Scientist: The target is the ArnR1-like winged helix-turn-helix domain-containing protein from Nitrososphaera viennensis: MFHSSDAMSSPETRIGYLARVMKVLIENDGITVTNLAMLSRTNHKRCNVLLARLEQRGFVKIRTKGKRRYVILTERGTTFARRVVEVSQLQFWLCA

The starting nanobody, numbered sequentially, is: EVQLVESGGGLVQAGGSLRLSCVASGIERISENMAWYRQPPGNERDWVATINSKPTLYADSVKGRFTVSRDNAKNTLYLQMNSLEPEDTATYYCWDRKRLIWGQGTLVTVSS

Colleague: Every structure and outcome here is a computed prediction, not a laboratory measurement.

Scientist: The first trial is Leu57→Val/Tyr58→Trp/Leu100→Tyr. In the binder's CDR2, Leu57 rests against target Lys65 and Tyr70, and Tyr58 grazes Arg63. In CDR3, Leu100 meets target Ile26 and Arg82. How does affinity change?

Colleague: It probably falls. No reliable binding arrangement emerges, and the three mutations' effects cannot be separated.

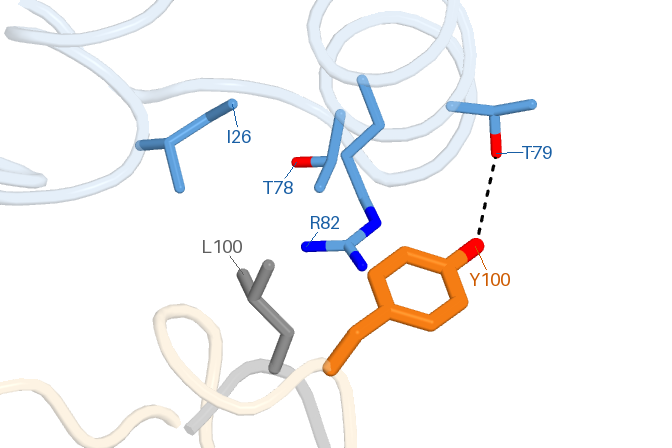
Leu100→Tyr near target Ile26, Thr78, Thr79 and Arg82, with the old side chain gray, the new one orange and target residues blue. The close-ups each come from a single predicted structure, whose polar contacts are dashed; the text follows the consensus of the predictions, so the two can differ.

Scientist: Both asparagines in Asn33→Lys/Asn52→Lys, in CDR1 and CDR2 respectively, hydrogen-bond to the backbone of target Asp29. What is expected relative to the starting design?

Colleague: Binding is likely impaired, and the binder's placement becomes uncertain. Lysine complements aspartate's charge, but may be too long to replace these close polar contacts.

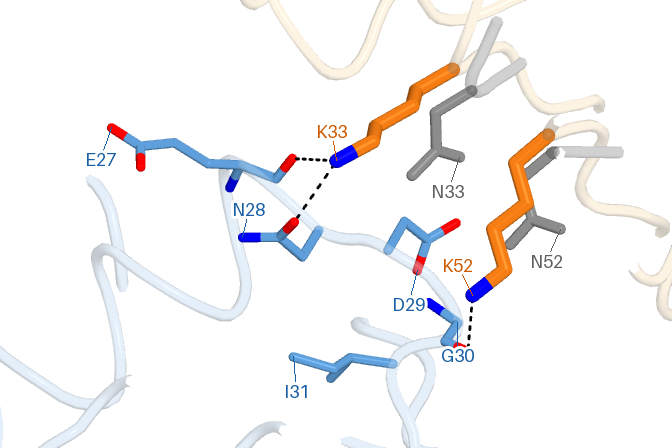
Asn33→Lys/Asn52→Lys beside the target stretch from Glu27 to Ile31.

Scientist: Which way does binding move with Leu57→Tyr, replacing the leucine against target Lys65 and Tyr70?

Colleague: Downward, in the prediction, with no dependable pose. An aromatic ring may fit this strand surface less well than leucine does.

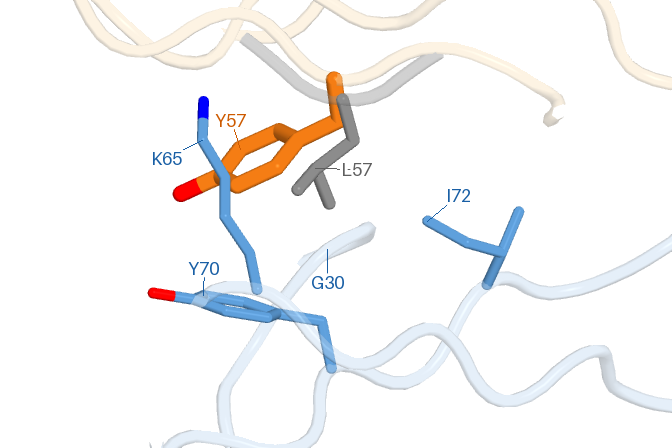
Leu57→Tyr, overlaid on the earlier pose, near target Lys65, Tyr70 and Ile72.

Scientist: Next is Thr56→Tyr/Arg97→Tyr. CDR2's Thr56 hydrogen-bonds through its backbone to target Lys65, and CDR3's Arg97 forms a salt bridge with target Asp29. Does the variant bind more or less avidly?

Colleague: Less avidly, by prediction, and its position is unresolved. Tyrosine cannot make that salt bridge, though either mutation could be responsible.

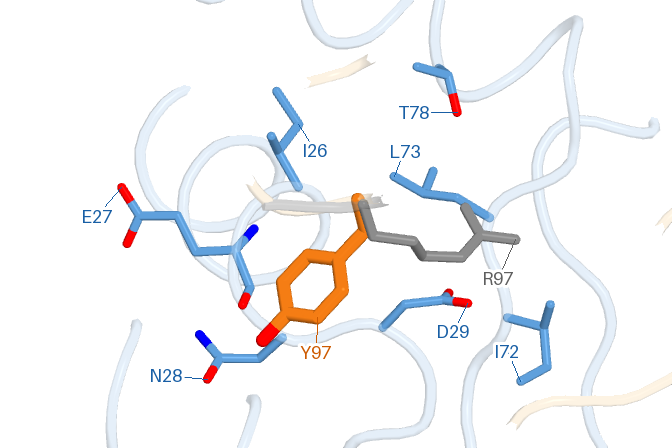
Arg97→Tyr, overlaid on the earlier pose, near target Ile26, Asp29 and Thr78.

Scientist: What is expected of Thr56→Trp alone, at that backbone bond to target Lys65?

Colleague: Probably diminished binding, without a trustworthy pose. Tryptophan retains the backbone atoms, so the old contact doesn't explain the loss.

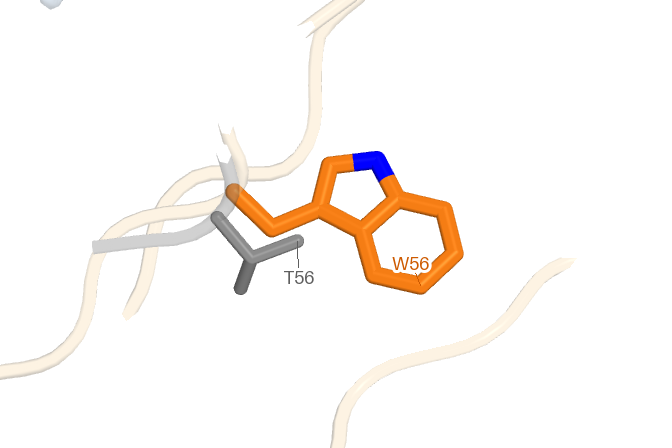
Thr56→Trp, with no target residue near enough to draw.

Scientist: Asn33→Leu/Arg97→Tyr replaces a hydrogen-bond partner and a salt-bridge partner of target Asp29. Is binding enhanced?

Colleague: No, it is predicted to weaken, and no convincing complex forms. Both side chains become greasier, which may suit an aspartate poorly.

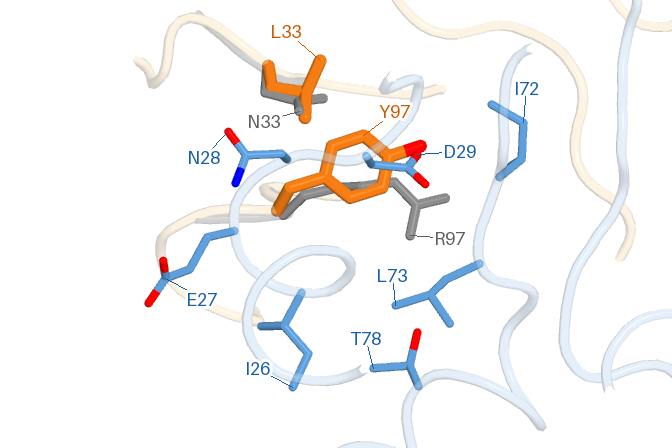
Arg97→Tyr and Asn33→Leu, overlaid on the earlier pose, near target Ile26, Asp29 and Ile72.

Scientist: Take Asn33→Thr/Leu100→Tyr. Asn33 bonds to target Asp29's backbone, while Leu100 lies against target Ile26 and Arg82. What happens to affinity?

Colleague: It probably rises, making this the current lead. Thr33 hydrogen-bonds to Asp29 itself. Tyr100 hydrogen-bonds to target Glu75 and Thr79 and leans on Thr78 and Arg82. In the binder's framework, Tyr37 shifts its backbone partner from target Leu73 to Glu75, and Arg45 loses its salt bridge to Glu75. Either new hydroxyl could be helping.

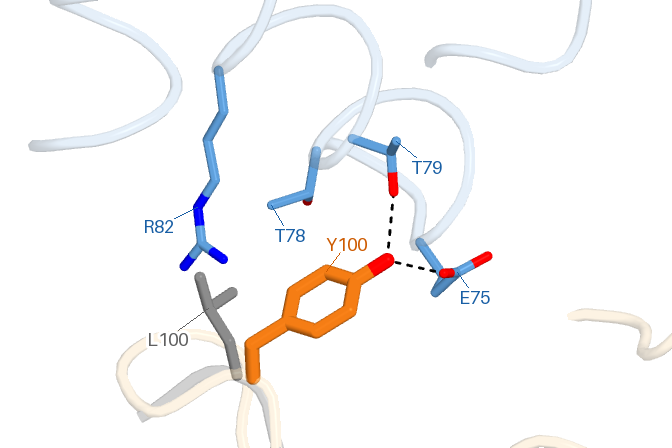
Leu100→Tyr, with the old binder overlaid on the new pose, near target Glu75, Thr78, Thr79 and Arg82.

Scientist: Pro55→Val/Tyr100→Glu replaces that tyrosine on the target helix, plus a CDR2 proline touching target Lys65 and Tyr70. How does it compare with the current lead?

Colleague: Binding is likely much improved, so both mutations carry forward. Val55 keeps the Tyr70 contact. Glu100 gives up tyrosine's hydrogen bonds but still meets Thr78 and forms a salt bridge with Arg82. Charge pairing is a plausible reason, although valine may contribute.

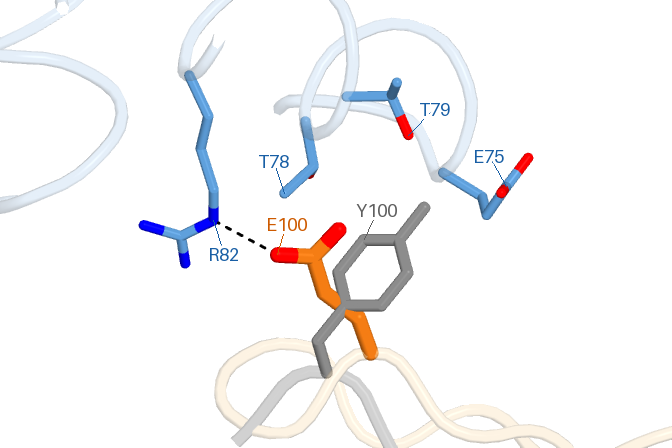
Tyr100→Glu near target Glu75, Thr78, Thr79 and Arg82.

Scientist: Where does Glu100→Trp take binding, given glutamate's contacts with target Thr78 and Arg82?

Colleague: Sharply downward, as modelled. Tryptophan lies against target Thr78, Thr79 and Arg82, but the salt bridge is gone. This single mutation suggests charge matters more here than covering surface.

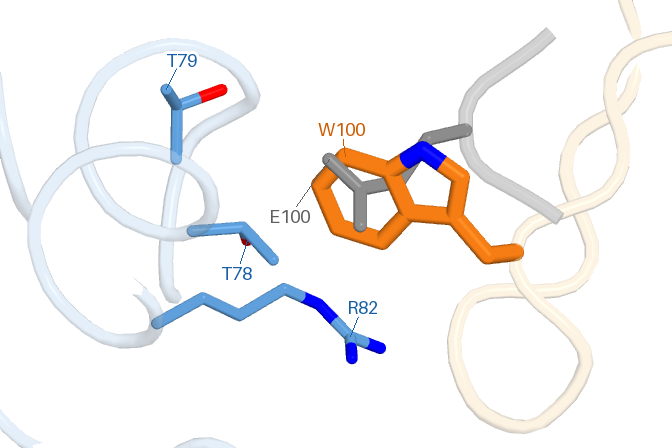
Glu100→Trp near target Thr78, Thr79 and Arg82.

Scientist: Now Thr50→Ile/Arg97→His. CDR2's Thr50 touches target Ile72, while Arg97 pairs with target Asp29 and bonds to Ile26's backbone. More avid or less?

Colleague: Far less avid, the prediction says, with no settled pose. Histidine lacks arginine's reach and dependable charge, but isoleucine's share is unknown.

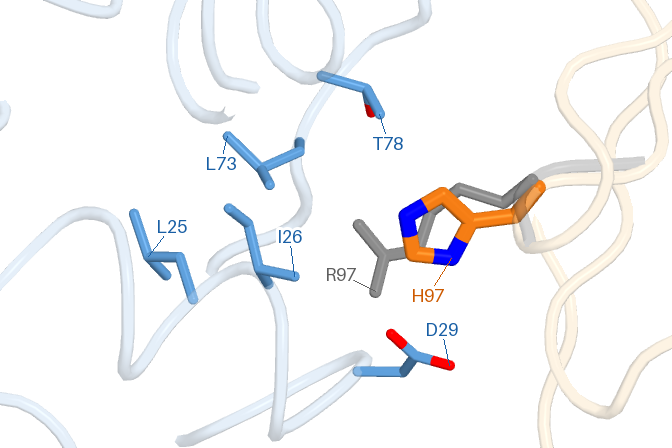
Arg97→His, overlaid on the earlier pose, near target Leu25, Ile26 and Asp29.

Scientist: Asn52→Thr replaces a hydrogen-bond partner of target Asp29's backbone. What outcome is expected?

Colleague: Probably improved binding, and it becomes the current lead. Thr52 sits against Asp29 without that bond, while binder Tyr37 and Leu57 regain contact with target Glu75 and Ile72, respectively. A compact side chain may let the surfaces settle together.

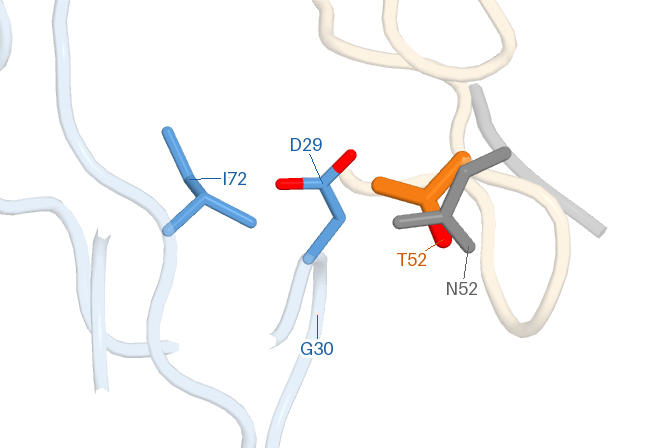
Asn52→Thr near target Asp29, Gly30 and Ile72.

Scientist: Does Thr52→His, at that same contact with target Asp29, enhance binding?

Colleague: No, predicted binding drops steeply, and the docking becomes unreliable. The ring may be too large beside this target loop.

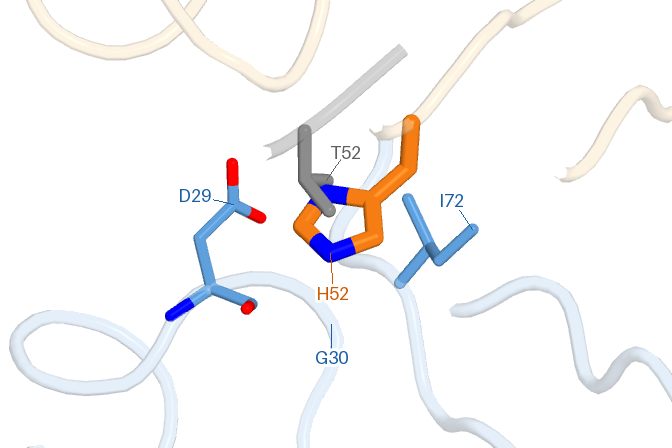
Thr52→His near target Asp29, Gly30 and Ile72.

Scientist: In Glu28→Thr/Glu32→Pro/Thr56→Glu, neither CDR1 glutamate has a lasting target contact, and Thr56 now only brushes target Lys65. How does affinity respond?

Colleague: It probably increases, and all three join the current lead. Thr28 makes no stable contact, Pro32 skims target Asp29, and Glu56 forms a salt bridge with Lys65. That bridge is the most visible explanation, but the CDR1 mutations could act through loop shape or charge.

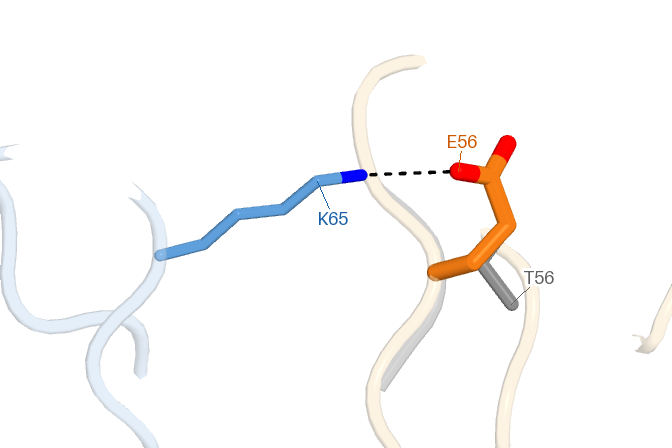
Thr56→Glu beside target Lys65.

Scientist: CDR2's Lys54 only grazes target Asp29 and Gly30. How does Lys54→Glu compare with the current lead?

Colleague: Binding is likely comparable, so lysine stays. Glutamate grazes the same residues, perhaps too lightly for the reversed charge to matter.

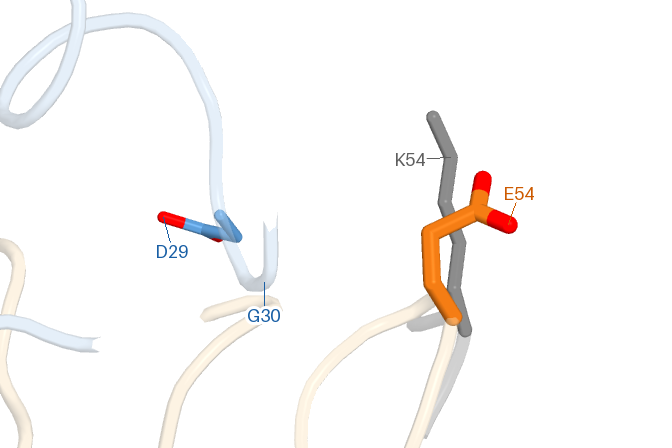
Lys54→Glu near target Asp29 and Gly30.

Scientist: Consider Ser53→Asn/Arg97→Val. CDR2's Ser53 brushes target Asp29. Arg97 now hydrogen-bonds to the backbones of target Leu25 and Ile26 and rests on Thr78. Which way does binding go?

Colleague: Far downward, by prediction. Asn53 holds no lasting contact, and Val97 scarcely reaches target Thr78 and Arg82. Losing arginine's hydrogen bonds is the likelier cause, though it isn't isolated.

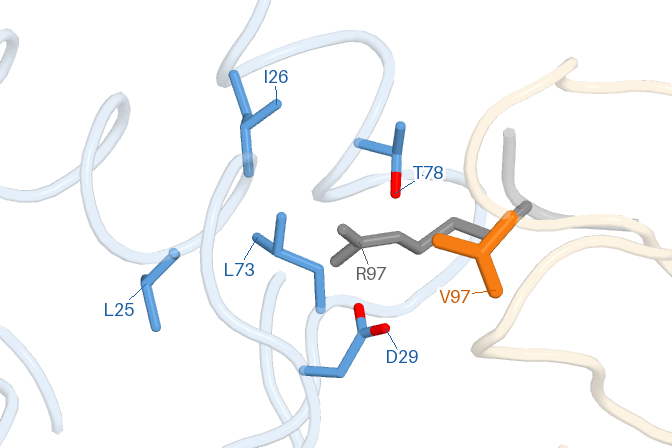
Arg97→Val near target Leu25, Ile26 and Thr78.

Scientist: With Ile30→Leu/Ser53→Pro/Lys54→Glu, CDR1's Ile30 has no regular target contact, and the other two skim the target's Asp29–Gly30 loop. Is the variant more or less avid?

Colleague: About equally avid, as computed, so the current lead stands. Leu30 stays unengaged, Pro53 brushes Asp29 and Glu54 brushes Gly30. These peripheral positions seem tolerant.

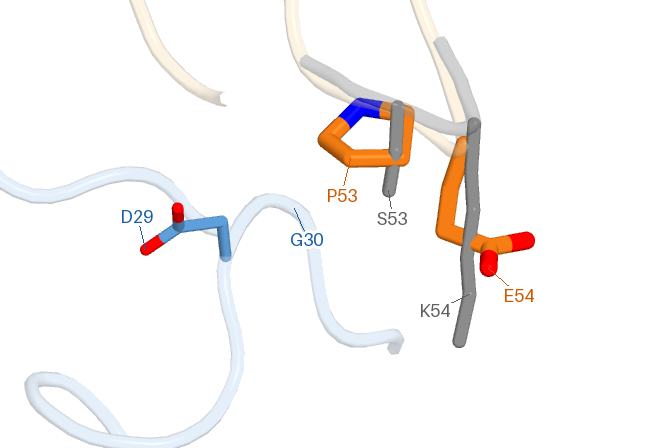
Lys54→Glu and Ser53→Pro near target Asp29 and Gly30.

Scientist: Then Thr52→Ser/Leu57→Tyr/Arg97→His. Thr52 touches target Asp29 and Gly30, Leu57 meets target Arg63, Tyr70 and Ile72, and Arg97 holds the backbone of target Leu25 and Ile26. What is expected?

Colleague: Probably greatly diminished binding, with no credible pose. Leu57→Tyr was unfavorable alone, and histidine may not reach arginine's partners, but the loss can't be apportioned.

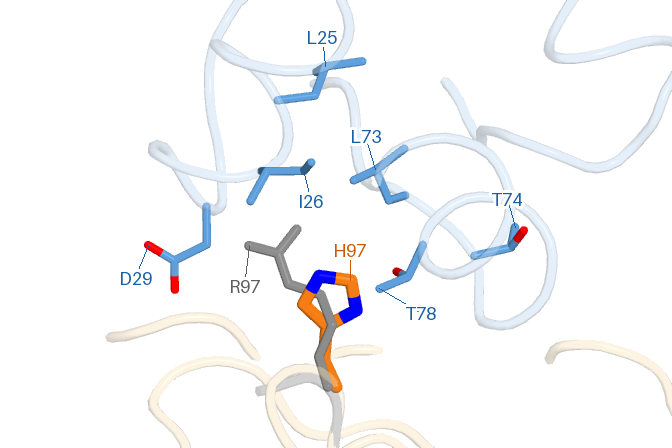
Arg97→His, overlaid on the earlier pose, near target Leu25, Ile26 and Thr78.

Scientist: Which design is best overall?

Colleague: The one carrying Glu28→Thr/Glu32→Pro/Asn33→Thr/Asn52→Thr/Pro55→Val/Thr56→Glu/Leu100→Glu. It is predicted to bind far better than the start, with a confidently modelled interface: EVQLVESGGGLVQAGGSLRLSCVASGITRISPTMAWYRQPPGNERDWVATITSKVELYADSVKGRFTVSRDNAKNTLYLQMNSLEPEDTATYYCWDRKREIWGQGTLVTVSS

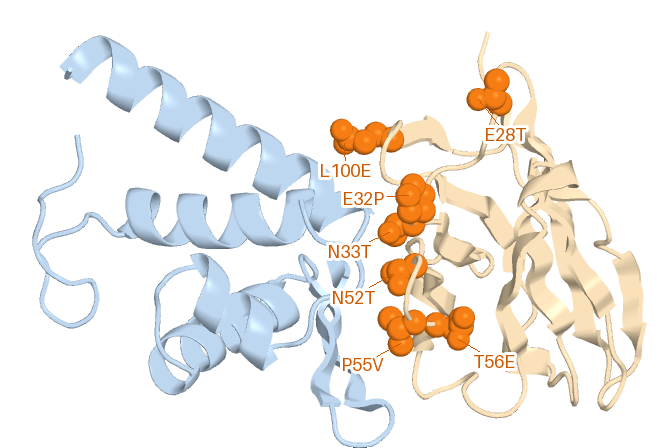
The final complex, target pale blue and binder pale orange, with side chains that differ from the start as orange spheres.

Scientist: So what does this target want from a binder?

Colleague: The predictions favor acidic side chains facing its basic ones: binder Glu100 at target Arg82, Glu56 at Lys65, and framework Asp60 at Arg63. The evidence is strongest for position 100.

Beside the target's Asp29–Gly30 loop, they favor compact threonines at binder positions 33 and 52. Along its strands, binder Trp47, Thr50, Val55 and Leu57 cover the patch around Tyr70 and Ile72. On its helices, binder Tyr37, Trp95 and Trp102 meet Glu75, while Arg97 reaches the backbone of Leu25 and Ile26. Every variant lacking that arginine fares worse, though each carries other mutations too.

The predictions argue against histidine at binder position 52, tryptophan at 56 or 100, and tyrosine at 57. Matched charge and a close fit appear to suit this surface better than added bulk.